Researcher: How does an antibody grip a site where an exposed tryptophan and small nonpolar patches sit among charged and polar groups? The target is the PH domain of human Docking protein 1.

Target sequence: AVMEGPLFLQSQRFGTKRWRKTWAVLYPASPHGVARLEFFDHKGSSSGGGRGSSRRLDCKVIRLAECVSVAPVTVETPPEPGATAFRLDTAQRSHLLAADAPSSAAWVQTLCRNAF

Starting Fv: VH: QVQLVQSGAEVKKPGASVKVSCKASGYDFEFYAIHWVRQAPGQGLEWMGYINLFSGSTKYAQNFQDRVTMTRDTSISTAYMELSRLRSDDTAVYYCARSLSGVFFFGPLAYWGQGTTVTVSS VL: DIVMSQSPSSLSASVGDRVTITCKSSQSLYDEFLGIPVLAWYQQKPGKSPKLLIYWASERASGVPDRFSGSGSGTDFTLTISSLQPEDFATYYCQQDYGGHTFGQGTKLEIK

Predicted structure:
């Protein structure tokens, strides 16, 4: 892994936008895989009795080769006080992401350097 | 607000071990690394290692590799540093510190505990 | 291992002076993957924990007064206090975490 840490994803459920806190891992291109951003479910997701083990998100991978742009954005409701957001666009869709301000800056810089 | 509160001062004999605790509050404990840094009397800062609180993985400075163990208990938001086979030159103030960003385990240390004085004397 | 050399080891200055502290690394601290210089500056007052001032060589940490600035790249870095205040009496440390983690030896700043 090249970079990893907390990253909020915005999703839409029942017409409502919600932030989901994940652990994200940025992998470089290698013989074992393409350059990509993977997302993992956080230990402690409430289900009323969890075992405290981290679980991988089944369906969330963003391939860096598909990225068209990465840029900071302002959002109406950040996921927590002091969080800042950025948008990662692919040809197919936009991904709205957020983290604490230093982390958000680091993600934007690193994604730009590795995608373009 | 982010706070790191450390356990109290310790007096130990050579050959013993010490375990210092660092209780975190004001943020999601598992998302940021905890580093340990010590400072001998009248001396500069010396990095000892860190623990990735999400995975539990650790990295230790070479000087401490065979004597230090860093652990955590996520249920009480507490990190621990244990130093074994203590010598008189281990007398120092031991700090825990949280990284500025969750994405840089080596990164800038933005939040510091108050320090724990460990005195090793015969 | 990366050696960090700070200079001077100590200095005295008057309120209002411009003060410059330097830090030199034995090899480049520029991380080509992250695109940043991996260097930070800390202030430590007697009996207190260190306080982060500057990260990534030039970024000011939250709540740090504008009179503190950082510059440099590669192996040569500076911390500048543009107009020294009485509360700036402290020891200042640079730190790299490009390869391993090492602090400079510190610069003790005394104010006359």
């Amino acid at each position: 892994a090249v970079m990893e840490g907390p990253l909020f994803l915005q999703s839409q459920r029942f017409g409502t936008k919600r932030w989901r806190k994940t652990w994200a891992v940025l992998y470089p291109a290698s013989p074992h895989g393409v350059a990509r951003l993977e997302f993992f479910d956080h230990k402690g997701s409430s289900s009323g009795g969890g075992r405290g083990s981290s679980r991988r998100l089944d369906c969330k991978v963003i391939r860096l080769a598909e990225c068209v742009s990465v840029a900071p954005v302002t959002v109406e409701t950040p996921p927590e006080p002091g969080a800042t957001a950025f948008r990662l666009d692919t040809a197919q869709r936009s991904h709205l992401l957020a983290a604490d301000a230093p982390s958000s800056a680091a993600w934007v810089q690193t994604l730009c350097r590795n995608a373009f | 607000q982010v706070q790191l509160v450390q356990s109290g001062a310790e007096v130990k004999k050579p050959g013993a071990s010490v375990k210092v605790s660092c209780k975190a509050s004001g943020y999601d404990f598992e998302f940021y690394a905890i580093h340990w840094v010590r400072q001998a009397p009248g001396q500069g800062l010396e990095w000892m290692g860190y623990i990735n609180l999400f995975s539990g993985s650790t990295k230790y400075a070479q000087n401490f590799q065979d004597r230090v163990t860093m652990t955590r208990d996520t249920s009480i938001s507490t990190a621990y540093m244990e130093l074994s086979r203590l010598r008189s030159d281990d007398t120092a103030v031991y700090y825990c510190a949280r990284s500025l960003s969750g994405v840089f385990f080596f990164g800038p240390l933005a939040y510091w505990g108050q320090g724990t004085t460990v005195t090793v004397s015969s | 291992d990366i050696v960090m050399s700070q200079s001077p080891s100590s200095l005295s200055a008057s309120v209002g002076d411009r003060v410059t502290i330097t830090c030199k690394s034995s090899q480049s601290l520029y991380d080509e993957f992250l695109g940043i210089p991996v260097l930070a500056w800390y202030q430590q007052k007697p009996g207190k924990s260190p306080k982060l001032l500057i990260y990534w060589a030039s970024e000011r940490a939250s709540g740090v007064p504008d009179r503190f600035s950082g510059s440099g790249s590669g192996t040569d870095f500076t911390l500048t206090i543009s107009s020294l205040q009485p509360e700036d009496f402290a020891t200042y440390y640079c730190q790299q975490d490009y390869g391993g983690h090492t602090f400079g030896q510190g610069t003790k700043l005394e104010i006359k």

Modeller: It mixes packing with polar contacts. Heavy chain (HC) aromatics surround target W23, CDR-H3 reaches the helix bearing target S103, and the light chain (LC) meets that helix near R113. Numbering is sequential along each chain. All structures and effects here are computed predictions, judged at the interface rather than measured.

Researcher: Do HC F31W, HC F105Q and LC F33Y make this binder stickier?

Modeller: No, it is predicted to be about equally sticky, so the start remains the working design. Both original HC phenylalanines lie against target W23, and LC F33 against target V2, T110 and N114. The variant's placement is too uncertain to say what replaces those contacts.

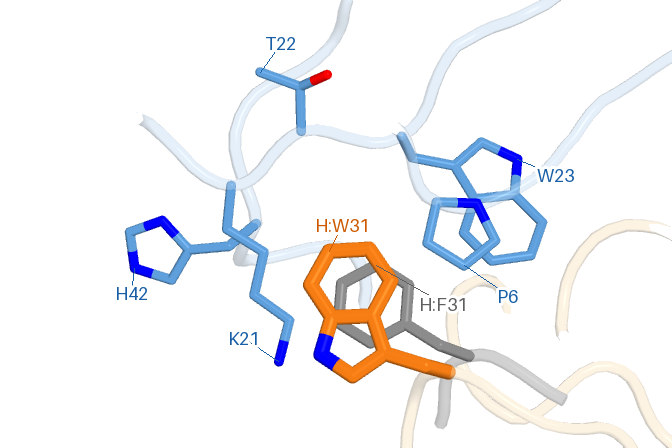
HC F31W near target P6, K21, W23 and H42, with the old side chain gray, the new one orange and the target blue. The close-ups each come from a single predicted structure, whose polar contacts are dashed; the description keeps to bonds found in a majority of the models.

Researcher: Would HC D28E, E30Y and L100R make it stick better?

Modeller: No, predicted binding is worse. HC D28 forms a salt bridge with target K21, HC L100 rests on target P102, and HC E30 only grazes the surface. Disturbing the first two may be costly, but the new contacts cannot be reliably assigned.

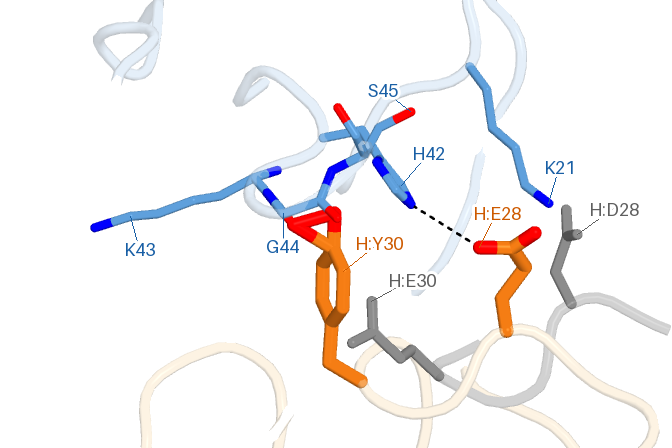
HC E30Y and D28E with target K21, H42 and K43.

Researcher: Is binding preserved with HC F54Y and F105Q?

Modeller: Preserved and improved in the prediction, making this the working design. In CDR-H2, Y54 keeps the ring contacts with target W23 and H42 but loses target S54. HC Q105 gives up packing on target E4 and only brushes W23. Meanwhile, HC G102 and V103 gain backbone hydrogen bonds to target D100 and S103, respectively, which may outweigh the lost packing.

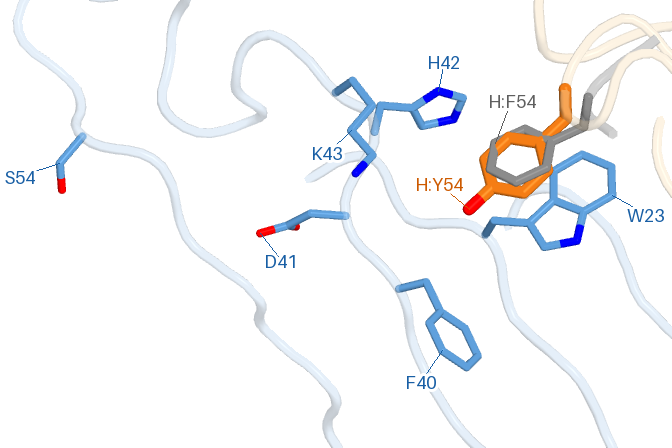
HC F54Y with target W23, H42 and S54.

Researcher: Do HC N52L, HC Y54F and LC L34N weaken or strengthen the association?

Modeller: They weaken it greatly in the model. Beforehand, HC N52 skims target W23, HC Y54 packs there, and LC L34 makes a backbone hydrogen bond to target Q109. No dependable pose emerges, so the cause stays open.

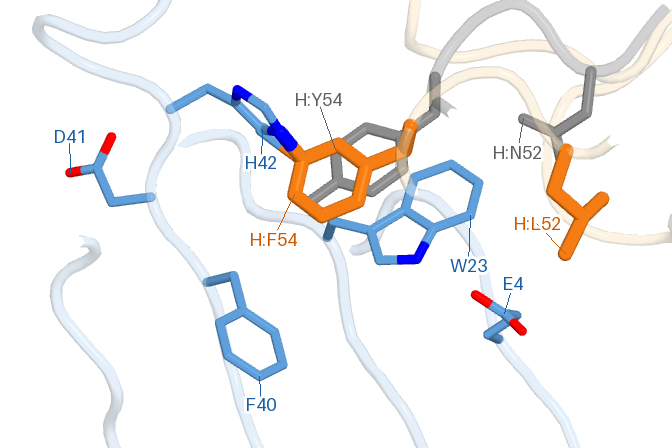
HC Y54F and N52L with target E4, W23 and H42.

Researcher: Is LC F33N an improvement or a regression over the working design?

Modeller: A slight predicted improvement, and it is carried forward. This smaller, polar CDR-L1 residue still touches target V2, stops packing against T110, and moves its backbone hydrogen bond from target R113 to T110. The recently gained HC backbone bonds disappear, as does HC D28's packing on target K21, so the contacts do not readily explain the gain.

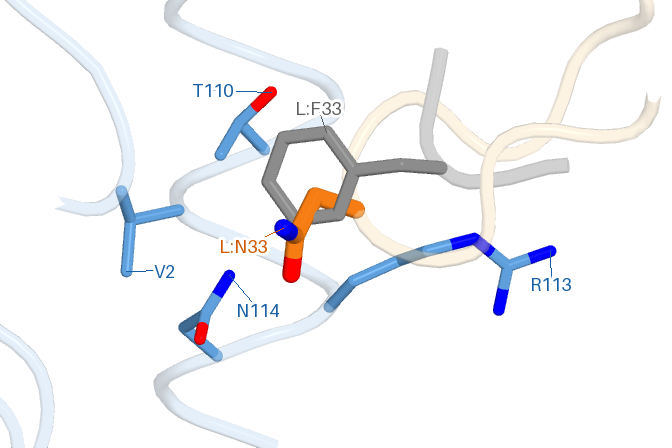
LC F33N with target V2, T110, R113 and N114.

Researcher: Do HC E30F, LC Y30E and LC L34E make it stickier?

Modeller: No, it is expected to be far less sticky. In the working design, HC E30 and LC Y30 make only glancing contact, while LC L34 has its backbone bond to target Q109. Adding two carboxylates near LC E32 might unsettle that loop, though the new arrangement is unresolved.

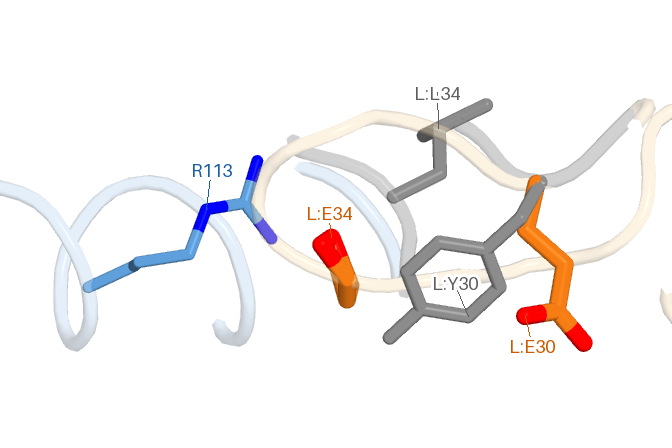
LC L34E and Y30E with target R113, the old binder laid onto the new pose.

Researcher: What is your view of HC D28Y, E30S and S101H: does it stick better?

Modeller: No, computed binding is much worse. Tyrosine cannot reproduce HC D28's salt bridge to target K21, and histidine may be too bulky where HC S101 hydrogen-bonds to target S103. Both are inferences, since the variant has no trustworthy pose.

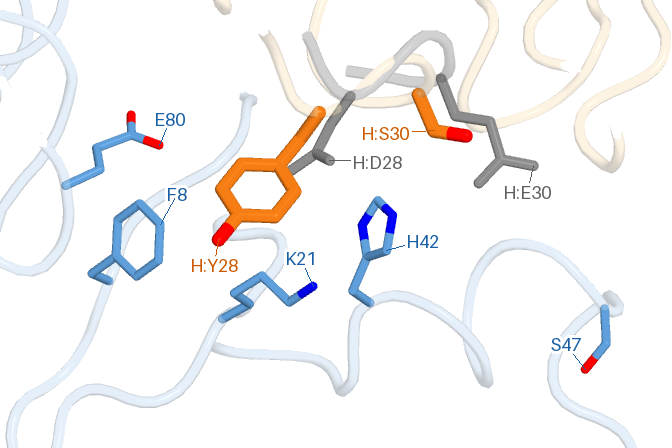
HC D28Y and E30S with target K21, H42 and E80.

Researcher: Is binding preserved with HC S101R, HC F104N and LC N33Y?

Modeller: No, it is predicted to fall sharply. HC F104 has no stable contact to lose at this point, but HC S101 sits against target S103 and LC N33 against target V2. A large residue may again crowd the serine's place, although where the new side chains settle is unclear.

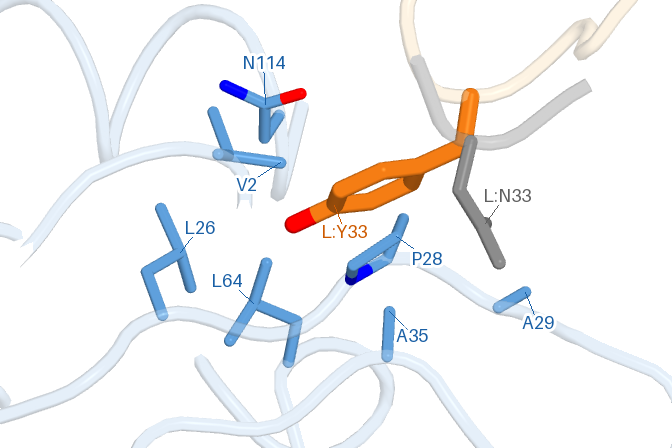
LC N33Y with target V2, P28 and N114, the old binder laid onto the new pose.

Researcher: Do HC F31W, L53P and F104V weaken or strengthen the association?

Modeller: They strengthen it greatly in the prediction, and all three enter the working design. HC V104 now bonds backbone to backbone with target E4 and packs against E4 and W23. Branched valine favors an extended backbone, which may suit pairing with this target strand. HC W31 keeps target P6 and K21 but trades W23 and H42 for T22, while HC position 53 makes no lasting contact either way. No substitution can be credited alone.

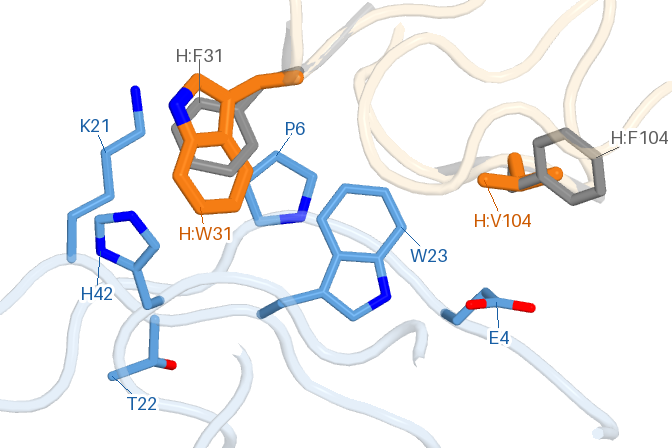
HC F31W and F104V with target E4, P6, K21, T22 and W23.

Researcher: Are HC W31F, HC N52Y and LC I36T an improvement or a regression?

Modeller: A predicted improvement, giving the next working design. HC F31 recovers target W23 and H42, and HC Y52 packs against W23 where asparagine hardly reached. Surrounding the indole with rings plausibly helps. LC T36 loses a faint touch on target Q109, but HC G102 regains its bond to target D100 and LC L34 meets target A106, so the credit may be shared.

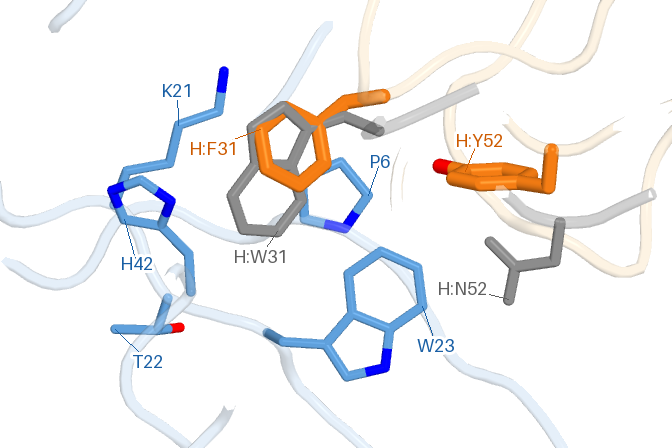
HC W31F and N52Y with target P6, K21, W23 and H42.

Researcher: Do LC N33R and L34W make it stickier?

Modeller: No, about equally sticky as modelled, so neither is kept. LC R33 exchanges a hydrogen bond to target N114 for one to the backbone of target V2. LC W34 spreads beyond target A106 to M3 and T110 and adds a backbone bond to Q109. That broader contact brings no clear benefit.

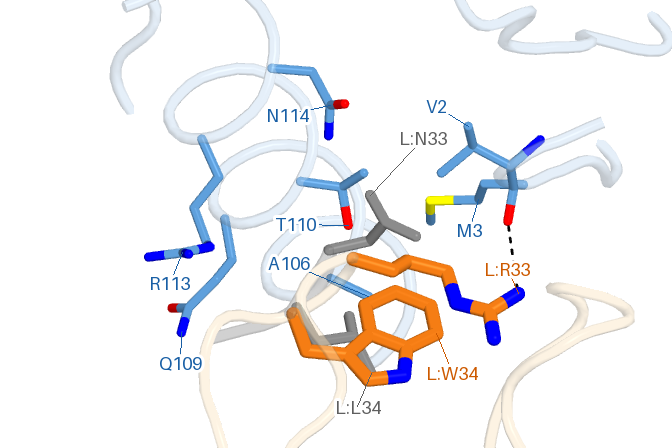
LC L34W and N33R with target V2, M3, A106, Q109 and T110.

Researcher: Would you expect HC S55R and LC E32S to make it stick better?

Modeller: Yes, predicted binding improves slightly, and both are kept. HC position 55 has no persistent contact before or after. LC S32 retains the backbone bond to target R113, so that bond needs no acidic side chain. LC N33 gains packing against target T110, but the contacts otherwise explain little.

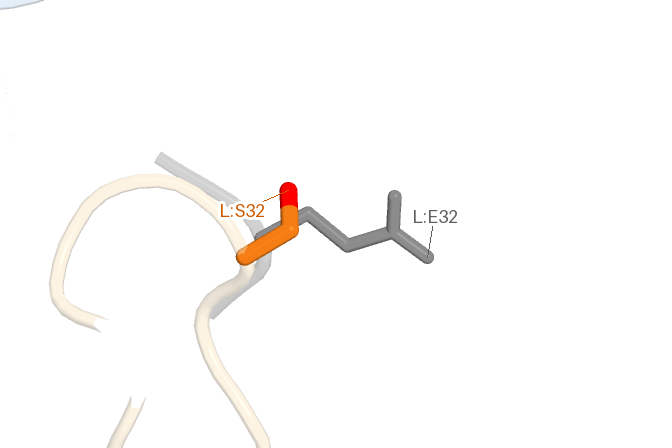
LC E32S, with no target residue close enough to be drawn.

Researcher: Is binding preserved with HC G102S and LC L34I?

Modeller: Preserved and slightly improved in the model, so this becomes the working design. HC S102 keeps glycine's backbone bonds to target D100 and S103, adds side-chain hydrogen bonds to both, and touches target P6. A small hydroxyl seems well suited to this polar spot. LC I34 trades packing on target A106 for a backbone bond to Q109, while LC N33 leaves target T110 and gains a backbone bond to N114.

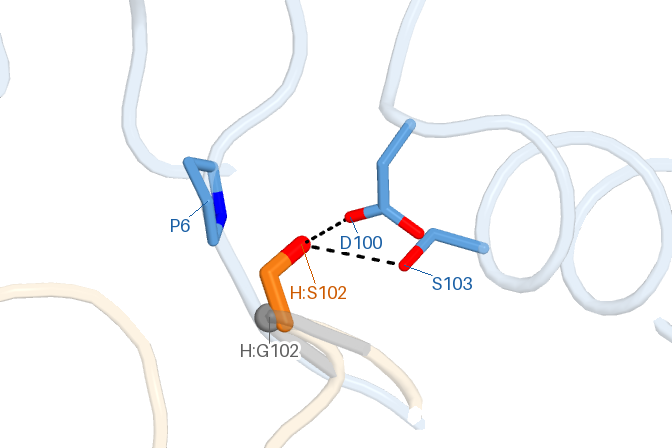
HC G102S with target P6, D100 and S103.

Researcher: Does HC V104K weaken or strengthen the association?

Modeller: It weakens the predicted association slightly. Lysine keeps the backbone pairing and packing with target E4 but loses W23, and forms no salt bridge with that glutamate. HC R55 also comes near the like-charged target R55. This lone substitution suggests that valine's compact nonpolar contact is worth more here than a positive charge.

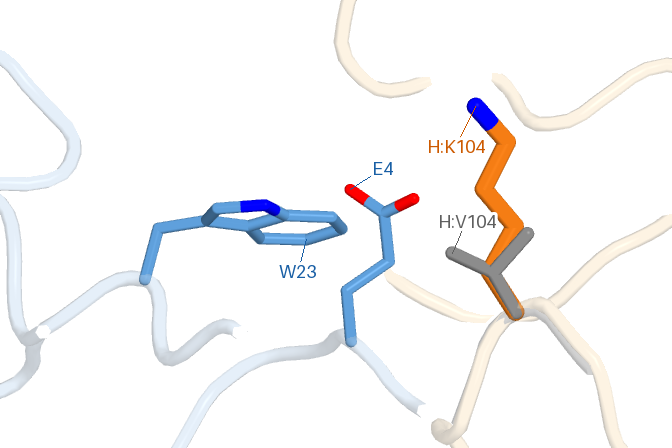
HC V104K with target E4 and W23.

Researcher: Are HC V104N and Q105V an improvement or a regression?

Modeller: A large predicted regression. HC N104 keeps the backbone pairing and adds a hydrogen bond to target E4, yet loses W23. HC V105 still meets target M3 but cannot make glutamine's bond to the E4 backbone. HC S101's bond and V103's packing to target S103 also go, suggesting that the disturbance spreads along CDR-H3.

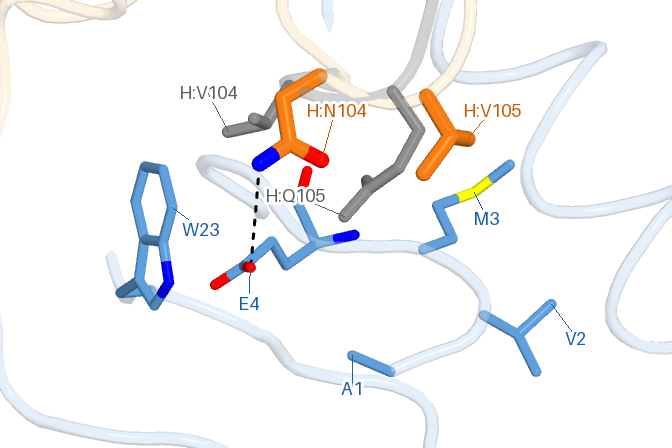
HC Q105V and V104N with target M3, E4 and W23.

Researcher: Do HC F106V, LC N33Y and LC T36K make it stickier?

Modeller: No, slightly less sticky by prediction. LC Y33 adds packing on target P28 and LC K36 leans on target Q109, while LC W56 loses Q109. HC V106 scarcely reaches target A106, where phenylalanine packs. The lost aromatic contacts may outweigh the additions.

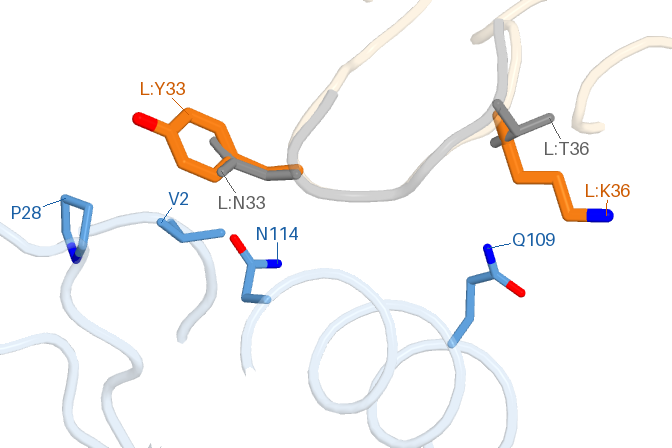
LC N33Y and T36K with target V2, P28, Q109 and N114.

Researcher: Which design comes out best overall?

Modeller: The working design carrying HC N52Y, L53P, F54Y, S55R, G102S, F104V and F105Q, with LC E32S, F33N, L34I and I36T. It is predicted to bind far better than the start, with a confidently modelled interface.

Its sequence is: VH: QVQLVQSGAEVKKPGASVKVSCKASGYDFEFYAIHWVRQAPGQGLEWMGYIYPYRGSTKYAQNFQDRVTMTRDTSISTAYMELSRLRSDDTAVYYCARSLSSVVQFGPLAYWGQGTTVTVSS VL: DIVMSQSPSSLSASVGDRVTITCKSSQSLYDSNIGTPVLAWYQQKPGKSPKLLIYWASERASGVPDRFSGSGSGTDFTLTISSLQPEDFATYYCQQDYGGHTFGQGTKLEIK

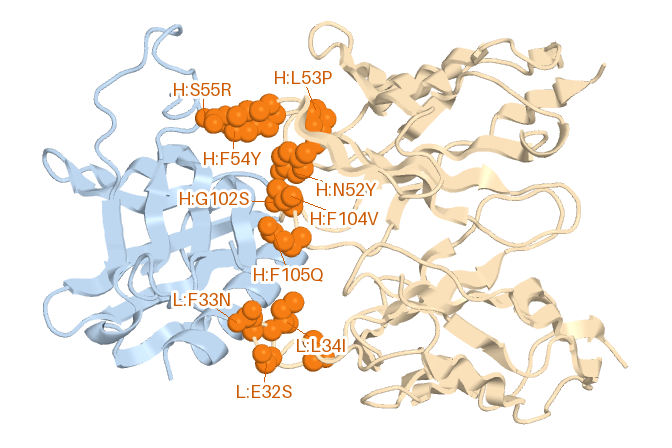
The whole final complex, with the target pale blue, the binder pale orange and side chains that differ from the start as orange spheres.

Researcher: What does this target want from a binder?

Modeller: The predictions favor aromatic rings at HC 31, 52 and 54 around target W23, flanked by HC D28 pairing with target K21 and HC Y32 bonding to target D100. In CDR-H3, they favor small hydroxyls at HC 101 and 102 beside target S103, valine at HC 104 against target E4 and W23, and glutamine at HC 105 to reach the E4 backbone. Nonpolar HC L100, V103 and F106 cover the target helix at P102, W107 and A106. LC 32 to 34 hold its far end mostly through backbone bonds, for which modest side chains appear sufficient, with support from LC Y30 and W56.

The predictions discourage lysine or asparagine at HC 104, bulky residues at HC 101, replacing HC D28 or E30, and adding acids to CDR-L1. Of those warnings, only the lysine rests on an isolated substitution; the others come from combinations and are less certain.